A valine on a helix of the tail terminator protein is the landmark of this site: its hydrophobic side chain faces the nanobody, with a loop and a strand of the target close by. All structures and binding effects here come from computation, not from experiment.

Target: MATDSAPSIHRVLVAWLSPLGKVSTRRLSGDPLPHRVVRRVDGRDVPEEGSDSAVVSVHTFAASDEAAENEAELTHQRMLELVVNPLTEIPVGGGVVARIDYARVLMKPVLVEYDDDGHLVRHVGRYEIGVQYI

Starting nanobody: EVQLVESGGGLVQPGRSLTLSCAASGFTVSDYVVGWYRQAPGKQRELVAAIFESFIDYADSVKGRFTISRDNAKNSIYLQMNSLRPEDTALYYCAAQSQAYAFLLYWGQGTQVTVSS

Predicted complex (target, then binder):
């Protein structure tokens, strides 16, 4: 498979997390809450083999301490579905499917306490995910 | 050495129940993702049920009929299968995956479940 046809891990996780609400790779001013932001923070892709071994952070934003804790637990439970089922297939558009070869929790979601605005609370979890595009 | 030994399979009539057991050695079941997969003739192996810490997931096709459980004292995993259907006929495998190491997925040898009139 040509390397220019392989989707990114961001598209995979945006698709996977989208049932929980807004998911993107950036948070912009005025984005609705709850909001999940996916960031690749490390990893090695092998595009000529259609595979990716990625480390990602998933940021969960909400408007209060309680909401953020609850939404982060939902994020974590959704990611745990990939952890416990390494054969999960995720359609990512364009006729491409990502098969999860493995997933691992590197860091359960933790509160990142601030900004001091009091209006935006963030939890961050970190995961390692191996995918094969098929 | 990680070993998984399944038992409890057999031939049963539709609507009946079976309990599958998996005895684990070489690791502590509470530290791993553990679960049951099945493979019917001509099909790929699919997840039936898995447990990790307090999180449990089931395939949609078995939800409400099958129950996975874990006995940490016996280092064992169970699958209670109720209301069995011919479509549940498959070779059932116990599986374990470390969260601390190289993402190796270990399999037992499997136990056959056949649901037939």
């Amino acid at each position: 498979m040509a390397t220019d046809s392989a989707p990114s891990i961001h598209r995979v996780l945006v698709a996977w997390l989208s049932p929980l609400g807004k998911v993107s790779t950036r948070r912009l001013s005025g984005d609705p809450l709850p909001h999940r932001v996916v960031r690749r923070v490390d990893g090695r892709d092998v595009p000529e083999e259609g595979s990716d071994s990625a480390v990602v952070s998933v940021h969960t934003f909400a408007a209060s301490d309680e909401a953020a804790e609850n939404e982060a637990e939902l994020t974590h439970q959704r990611m745990l579905e990939l952890v416990v089922n390494p054969l999960t297939e995720i359609p990512v558009g364009g006729g491409v499917v990502a098969r999860i070869d493995y997933a691992r929790v590197l860091m359960k979601p933790v509160l990142v306490e601030y900004d001091d605005d009091g209006h935006l609370v963030r939890h961050v979890g970190r995961y390692e995910i191996g995918v094969q595009y098929i | 050495e990680v070993q998984l030994v399944e038992s409890g399979g057999g031939l049963v009539q539709p609507g009946r129940s079976l309990t599958l057991s998996c005895a684990a050695s070489g690791f502590t079941v509470s530290d791993y993702v553990v679960g049951w997969y099945r493979q019917a003739p001509g099909k790929q192996r699919e997840l039936v049920a898995a447990i990790f810490e307090s999180f449990i997931d089931y395939a949609d096709s078995v939800k409400g009929r099958f129950t996975i459980s874990r006995d940490n004292a016996k280092n064992s995993i169970y699958l209670q299968m109720n209301s069995l259907r011919p479509e549940d006929t498959a070779l059932y495998y116990c599986a374990a995956q470390s969260q601390a190491y190289a993402f190796l997925l270990y399999w037992g040898q499997g136990t056959q479940v056949t649901v037939s009139s």

Numbering runs sequentially along each chain and follows no antibody scheme. That valine is Val84, and the binder meets it with Val33 of CDR1 and Ala50 and Phe55 of CDR2. Binder Asp57 sits near the like charge of target Glu81. From the framework, Tyr37 and Leu47 touch target Leu87 and Asn85, respectively. In CDR3, Gln99 hydrogen-bonds with target Ala103 and Arg104, Phe103 rests on target Tyr102, and Leu105 meets target Pro86. This design is the first incumbent, the best so far, on which the next variant is built.

Introduced into the binder, F55W gives a predicted affinity that is severely compromised. Phe55 lies across Gln77, Leu80, Glu81 and Val84 of the target helix, whereas the tryptophan variant cannot be placed reliably. Both side chains are aromatic, so the likely trouble is that the larger indole fits this surface poorly.

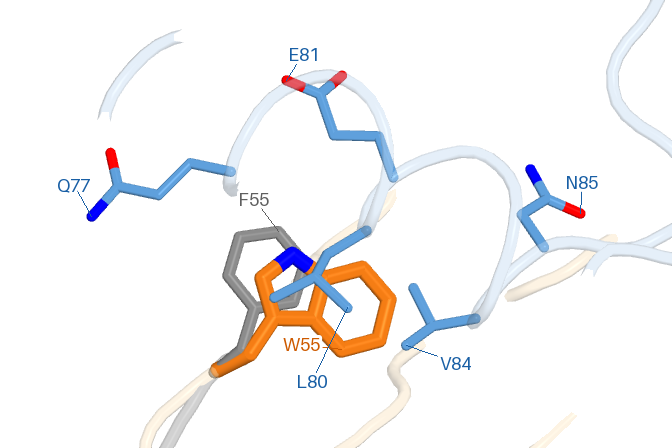
F55W laid onto the incumbent's pose, with the old side chain gray, the new one orange, and target Gln77, Leu80, Glu81, Val84 and Asn85 blue. Dashes in these pictures mark polar contacts in a single prediction; a bond that most other predictions lack is treated as absent in the text.

Following V33A+F52M, the modelled complex is much less stable. Binder Val33 sits against target Val84, which Phe52 in CDR2 only grazes, and the variant has no dependable binding mode. Shortening valine to alanine may leave Val84 poorly covered, though the methionine could also contribute.

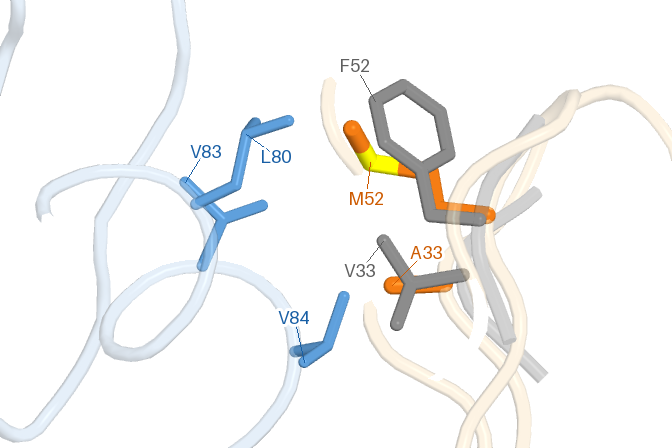
V33A+F52M beside target Leu80, Val83 and Val84.

F103W leaves the nanobody an about equally good binder by prediction. Either ring at this CDR3 position rests on target Tyr102, while binder Gln99 loses its hydrogen bond to the backbone of target Ala103. A broader ring may offset that loss. The starting design stays the incumbent.

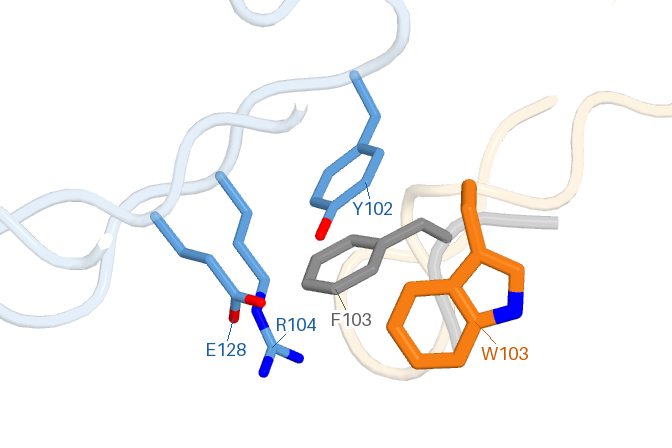
F103W with target Tyr102, Arg104 and Glu128.

F55M+F103I+L105Y sharply lowers the computed affinity. It changes the binder's contacts with the target helix, Tyr102 and Pro86 all at once, and no trustworthy pose emerges. Trading flat rings for flexible or branched chains plausibly spoils the packing, but the blame cannot be divided among the substitutions.

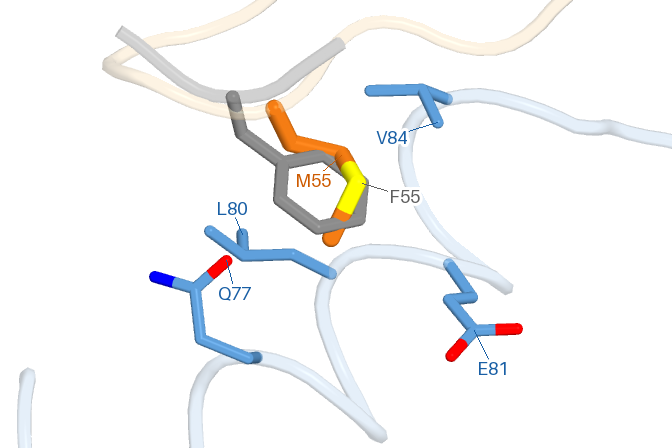
F55M against target Gln77, Leu80, Glu81 and Val84.

With Y32W+Q97R+A102P, the complex is predicted to be more stable, and this variant becomes the incumbent. In CDR3, Gln97 only brushes target Val83, Pro86 and Tyr102, whereas Arg97 settles against Pro86. Binder Ala102 has no steady partner, but Pro102 contacts target Tyr102 and Arg104. Position 32 in CDR1 makes no lasting contact with either side chain.

The gain comes despite the loss of binder Tyr37's contact with target Leu87 and of Gln99's hydrogen bond to target Ala103. New CDR3 packing, perhaps helped by proline stiffening the loop, is a reasonable explanation, although none of these substitutions is tested alone.

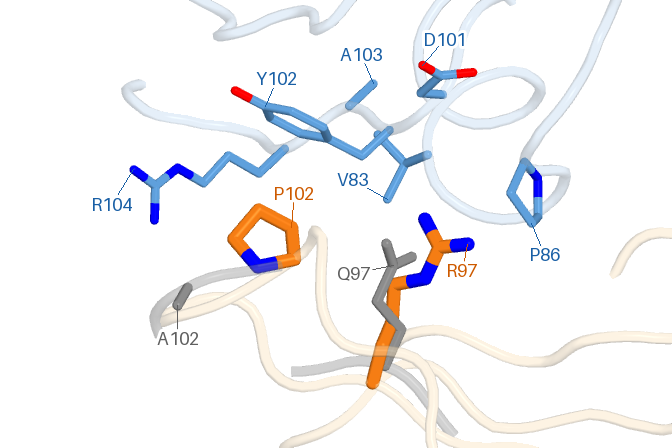
Q97R+A102P near target Val83, Pro86, Tyr102 and Arg104.

V34M+F103W makes the nanobody a stronger predicted binder, and both substitutions are carried forward. In the incumbent, Phe103 only skims target Tyr102, and Trp103 restores proper contact there. Position 34 in CDR1 has no steady target contact before or after, and binder Gln99 loses a hydrogen bond to the backbone of target Val105. Since F103W alone is neutral in the starting design, the larger ring may pay off only in the altered CDR3, or Met34 may help indirectly.

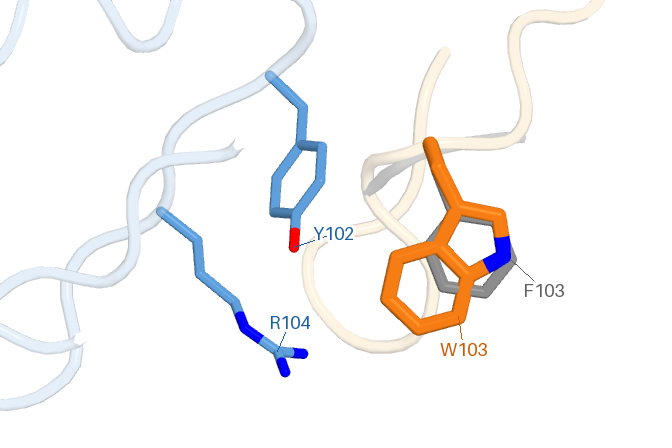
F103W next to target Tyr102 and Arg104.

Introduced into this new incumbent, F52Y roughly conserves the expected affinity. Phe52 by now lies against target Leu80 and Val83, while Tyr52 keeps only the Leu80 contact. The helix seems to tolerate an added hydroxyl on the ring without rewarding it, and phenylalanine stays.

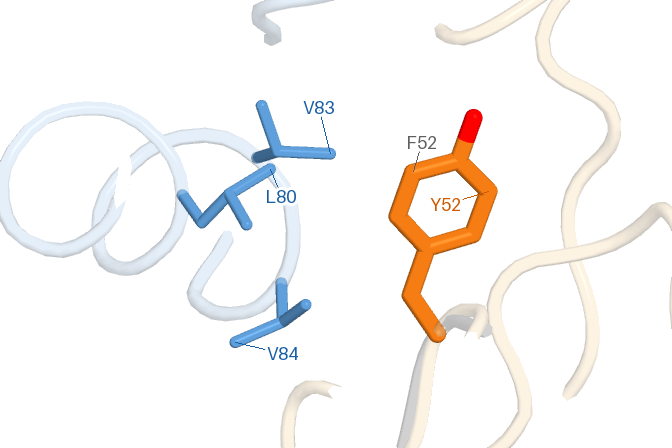
F52Y with target Leu80, Val83 and Val84.

Following F52R+R97K+A100G, the computed complex is far less stable. In the incumbent, Arg97 hydrogen-bonds to the backbone of target Val83 as well as touching Pro86, and the backbone of CDR3's Ala100 bonds to target Arg104. The variant finds no convincing pose. Any of the changes could matter: Arg52 brings charge to a hydrophobic patch, lysine lacks arginine's broad hydrogen-bonding head, and glycine may loosen the loop.

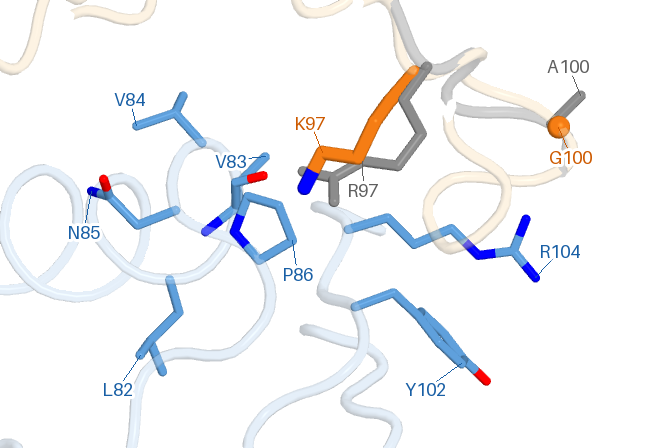
R97K+A100G laid onto the incumbent's pose, near target Val83, Pro86, Tyr102 and Arg104.

Y101M leaves a binder predicted to be about as good as the incumbent. Tyr101 in CDR3 hardly reaches target Arg104, and Met101 has no consistent contact, which suggests that this side chain contributes little to the interface. The substitution is not kept.

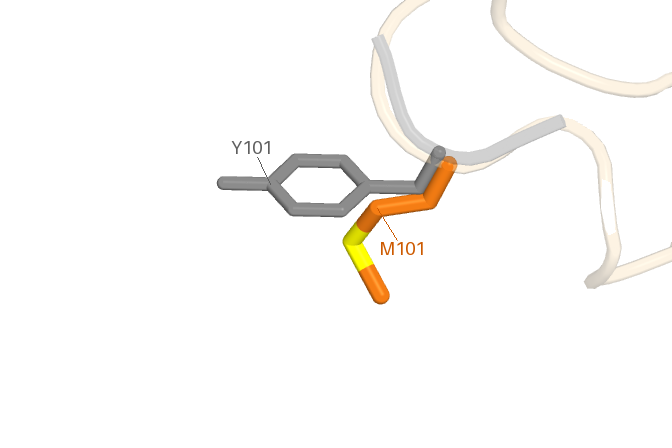
Y101M, with no target residue close enough to be drawn.

F55I+D57I gives a greatly reduced affinity in the model. Of the helix surface that Phe55 covers, Ile55 retains only target Leu80. Binder Asp57, close to target Glu81 and hydrogen-bonded to Asn85, gives way to an isoleucine lying against Val84 and Asn85. Removing a like charge should be welcome, so the shrunken contact at position 55 is the likelier cause, though the pair does not prove it.

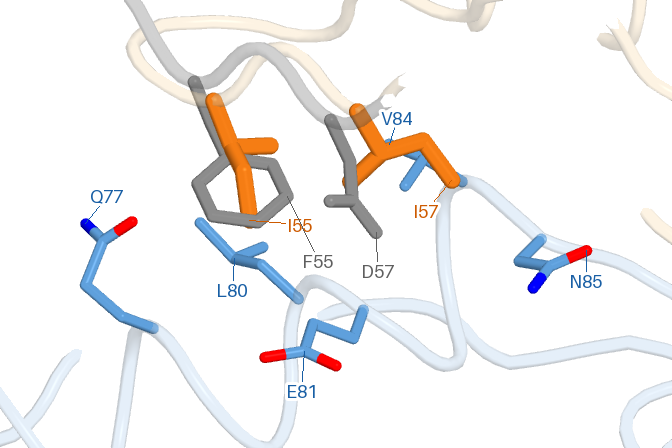
F55I+D57I along target Gln77, Leu80, Glu81, Val84 and Asn85.

After F52P+F55L+A100R, the complex is expected to be much less stable. The binder loses the CDR2 rings that cover the target helix, the residue whose backbone bonds to target Arg104 changes too, and the pose becomes uncertain. Proline may distort CDR2, leucine lacks a flat face, and Arg100 might be repelled by Arg104.

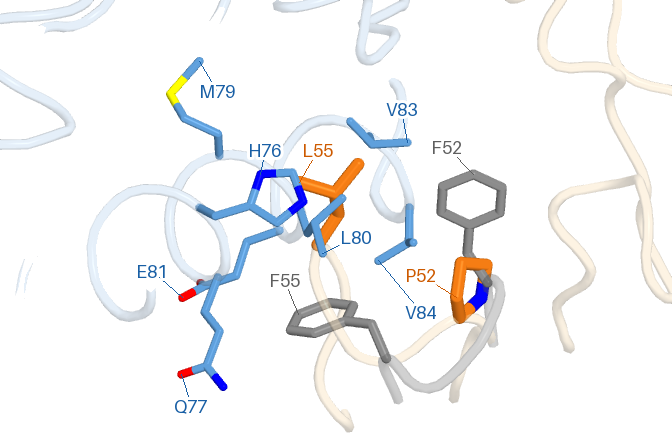
F52P+F55L laid onto the incumbent's pose, by target Gln77, Leu80, Glu81, Val83 and Val84.

E53D+F55N leaves the nanobody a far weaker binder by prediction. Glu53 in CDR2 forms a salt bridge with target Lys108 in the incumbent, but the variant has no reliable placement to compare. Aspartate keeps the charge with less reach, and small, polar asparagine is probably a poor replacement for a ring lying on target Leu80 and Val84.

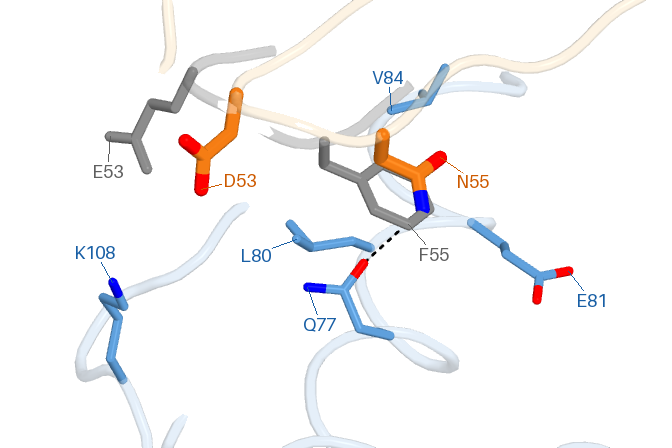
E53D+F55N with target Gln77, Leu80, Glu81, Val84 and Lys108.

Introduced together, V33L+F52V+R97I badly compromise the predicted affinity. The original residues engage target Leu80, Val83, Val84 and Pro86, and where their replacements sit is unresolved. Leu33 may crowd Val84 and Val52 may fall short of the helix, while the Ile97 side chain cannot donate arginine's hydrogen bond to the Val83 backbone.

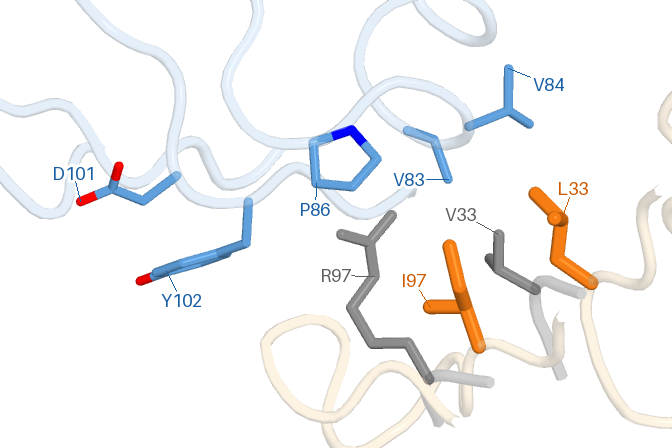
V33L+R97I near target Val83, Val84, Pro86 and Tyr102.

Following F55V+Q99R, the modelled complex loses a great deal of stability. No clear pose replaces the one in which Phe55 spans the helix and the Gln99 backbone bonds to target Arg104. Valine is probably too short for that span. Arginine could in principle keep the backbone bond, but it would put another positive charge near Arg104.

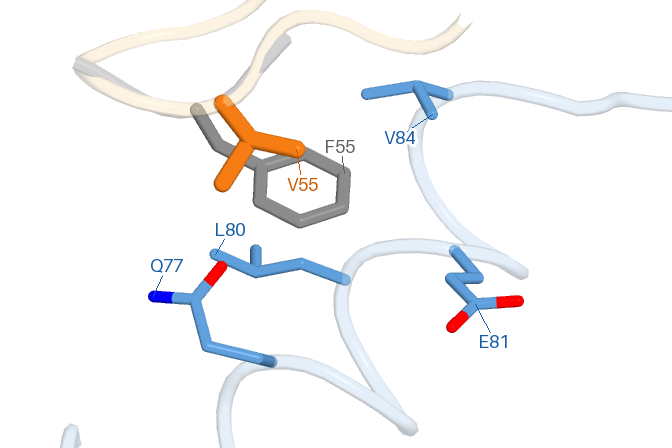
F55V facing target Gln77, Leu80, Glu81 and Val84.

R97V+Q99L yields a much weaker computed binder. Even with CDR2 intact, the variant cannot be positioned with confidence. Valine lacks the reach and donor groups that Arg97 uses at target Val83 and Pro86. Gln99 bonds to target Arg104 through its backbone, which leucine also has, so suspicion falls more on position 97 without clearing position 99.

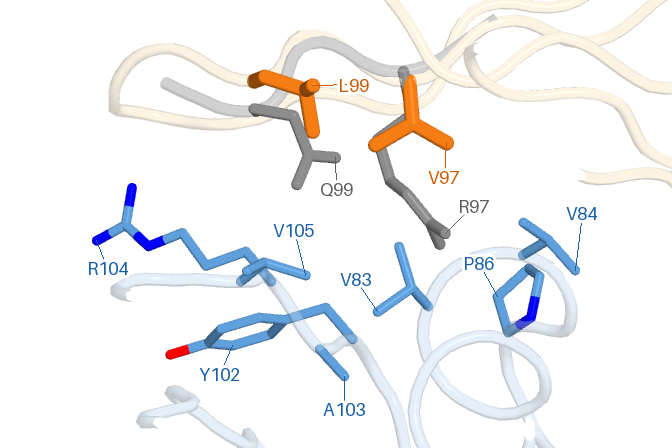
R97V+Q99L laid onto the incumbent's pose, near target Val83, Pro86, Tyr102 and Arg104.

Introduced on its own, D57L improves the predicted affinity and is kept. Asp57 hydrogen-bonds to target Asn85 but holds a negative charge beside Glu81. Leu57 gives up that bond and nestles against Glu81 and Val84, so relief of repulsion and extra hydrophobic contact probably outweigh the loss. This also supports blaming position 55 in F55I+D57I, although leucine and isoleucine are not interchangeable.

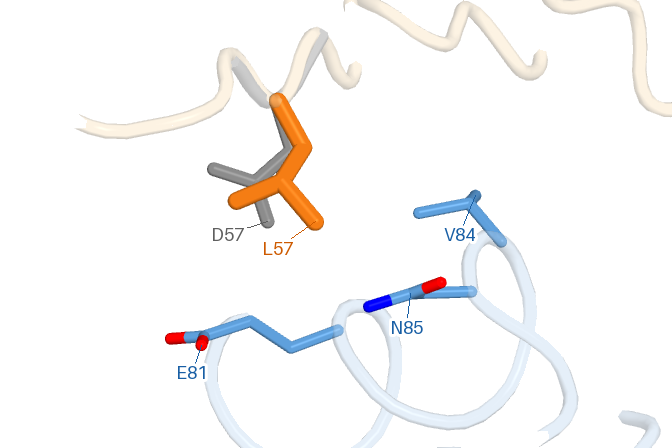
D57L beside target Glu81, Val84 and Asn85.

The best design overall carries Y32W+V34M+D57L+Q97R+A102P+F103W. It is predicted to bind far better than the starting nanobody, and its interface is modelled with confidence.

Final nanobody: EVQLVESGGGLVQPGRSLTLSCAASGFTVSDWVMGWYRQAPGKQRELVAAIFESFILYADSVKGRFTISRDNAKNSIYLQMNSLRPEDTALYYCAARSQAYPWLLYWGQGTQVTVSS

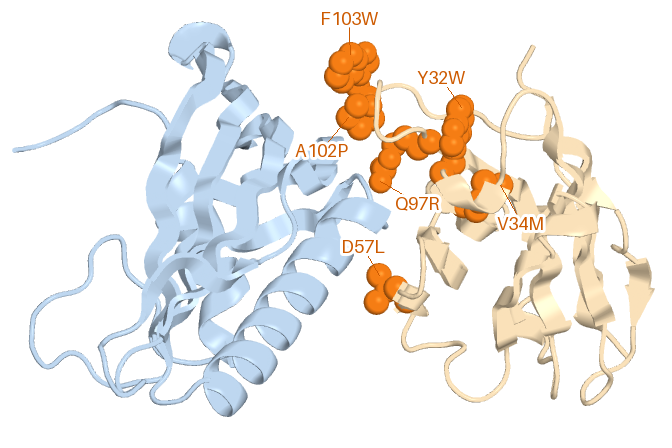
The whole final complex, with the target pale blue, the binder pale orange and side chains that differ from the start as orange spheres.

Against this target, the predictions favor close-fitting hydrophobic cover for the helix around Leu80, Val83 and Val84. The binder supplies it with Val33 and Ala50, an aromatic ring at 52 (phenylalanine or tyrosine), phenylalanine at 55, and leucine in place of an acid at 57. Every variant that replaces Phe55 fares far worse, though only tryptophan is tested alone. Around this patch, binder Leu47 touches target Asn85 and binder Glu53 pairs with target Lys108.

In CDR3, the predictions favor a combination: arginine at 97 reaching target Pro86 and the Val83 backbone, backbone hydrogen bonds from 99 and 100 to target Arg104, and Pro102 with Trp103 against target Tyr102. Their individual shares are unresolved, while binder position 101 appears to have some freedom. They argue against resizing or removing the ring at 55, keeping a negative charge beside target Glu81, and combinations that strip away the ring at 52 or the arginine at 97.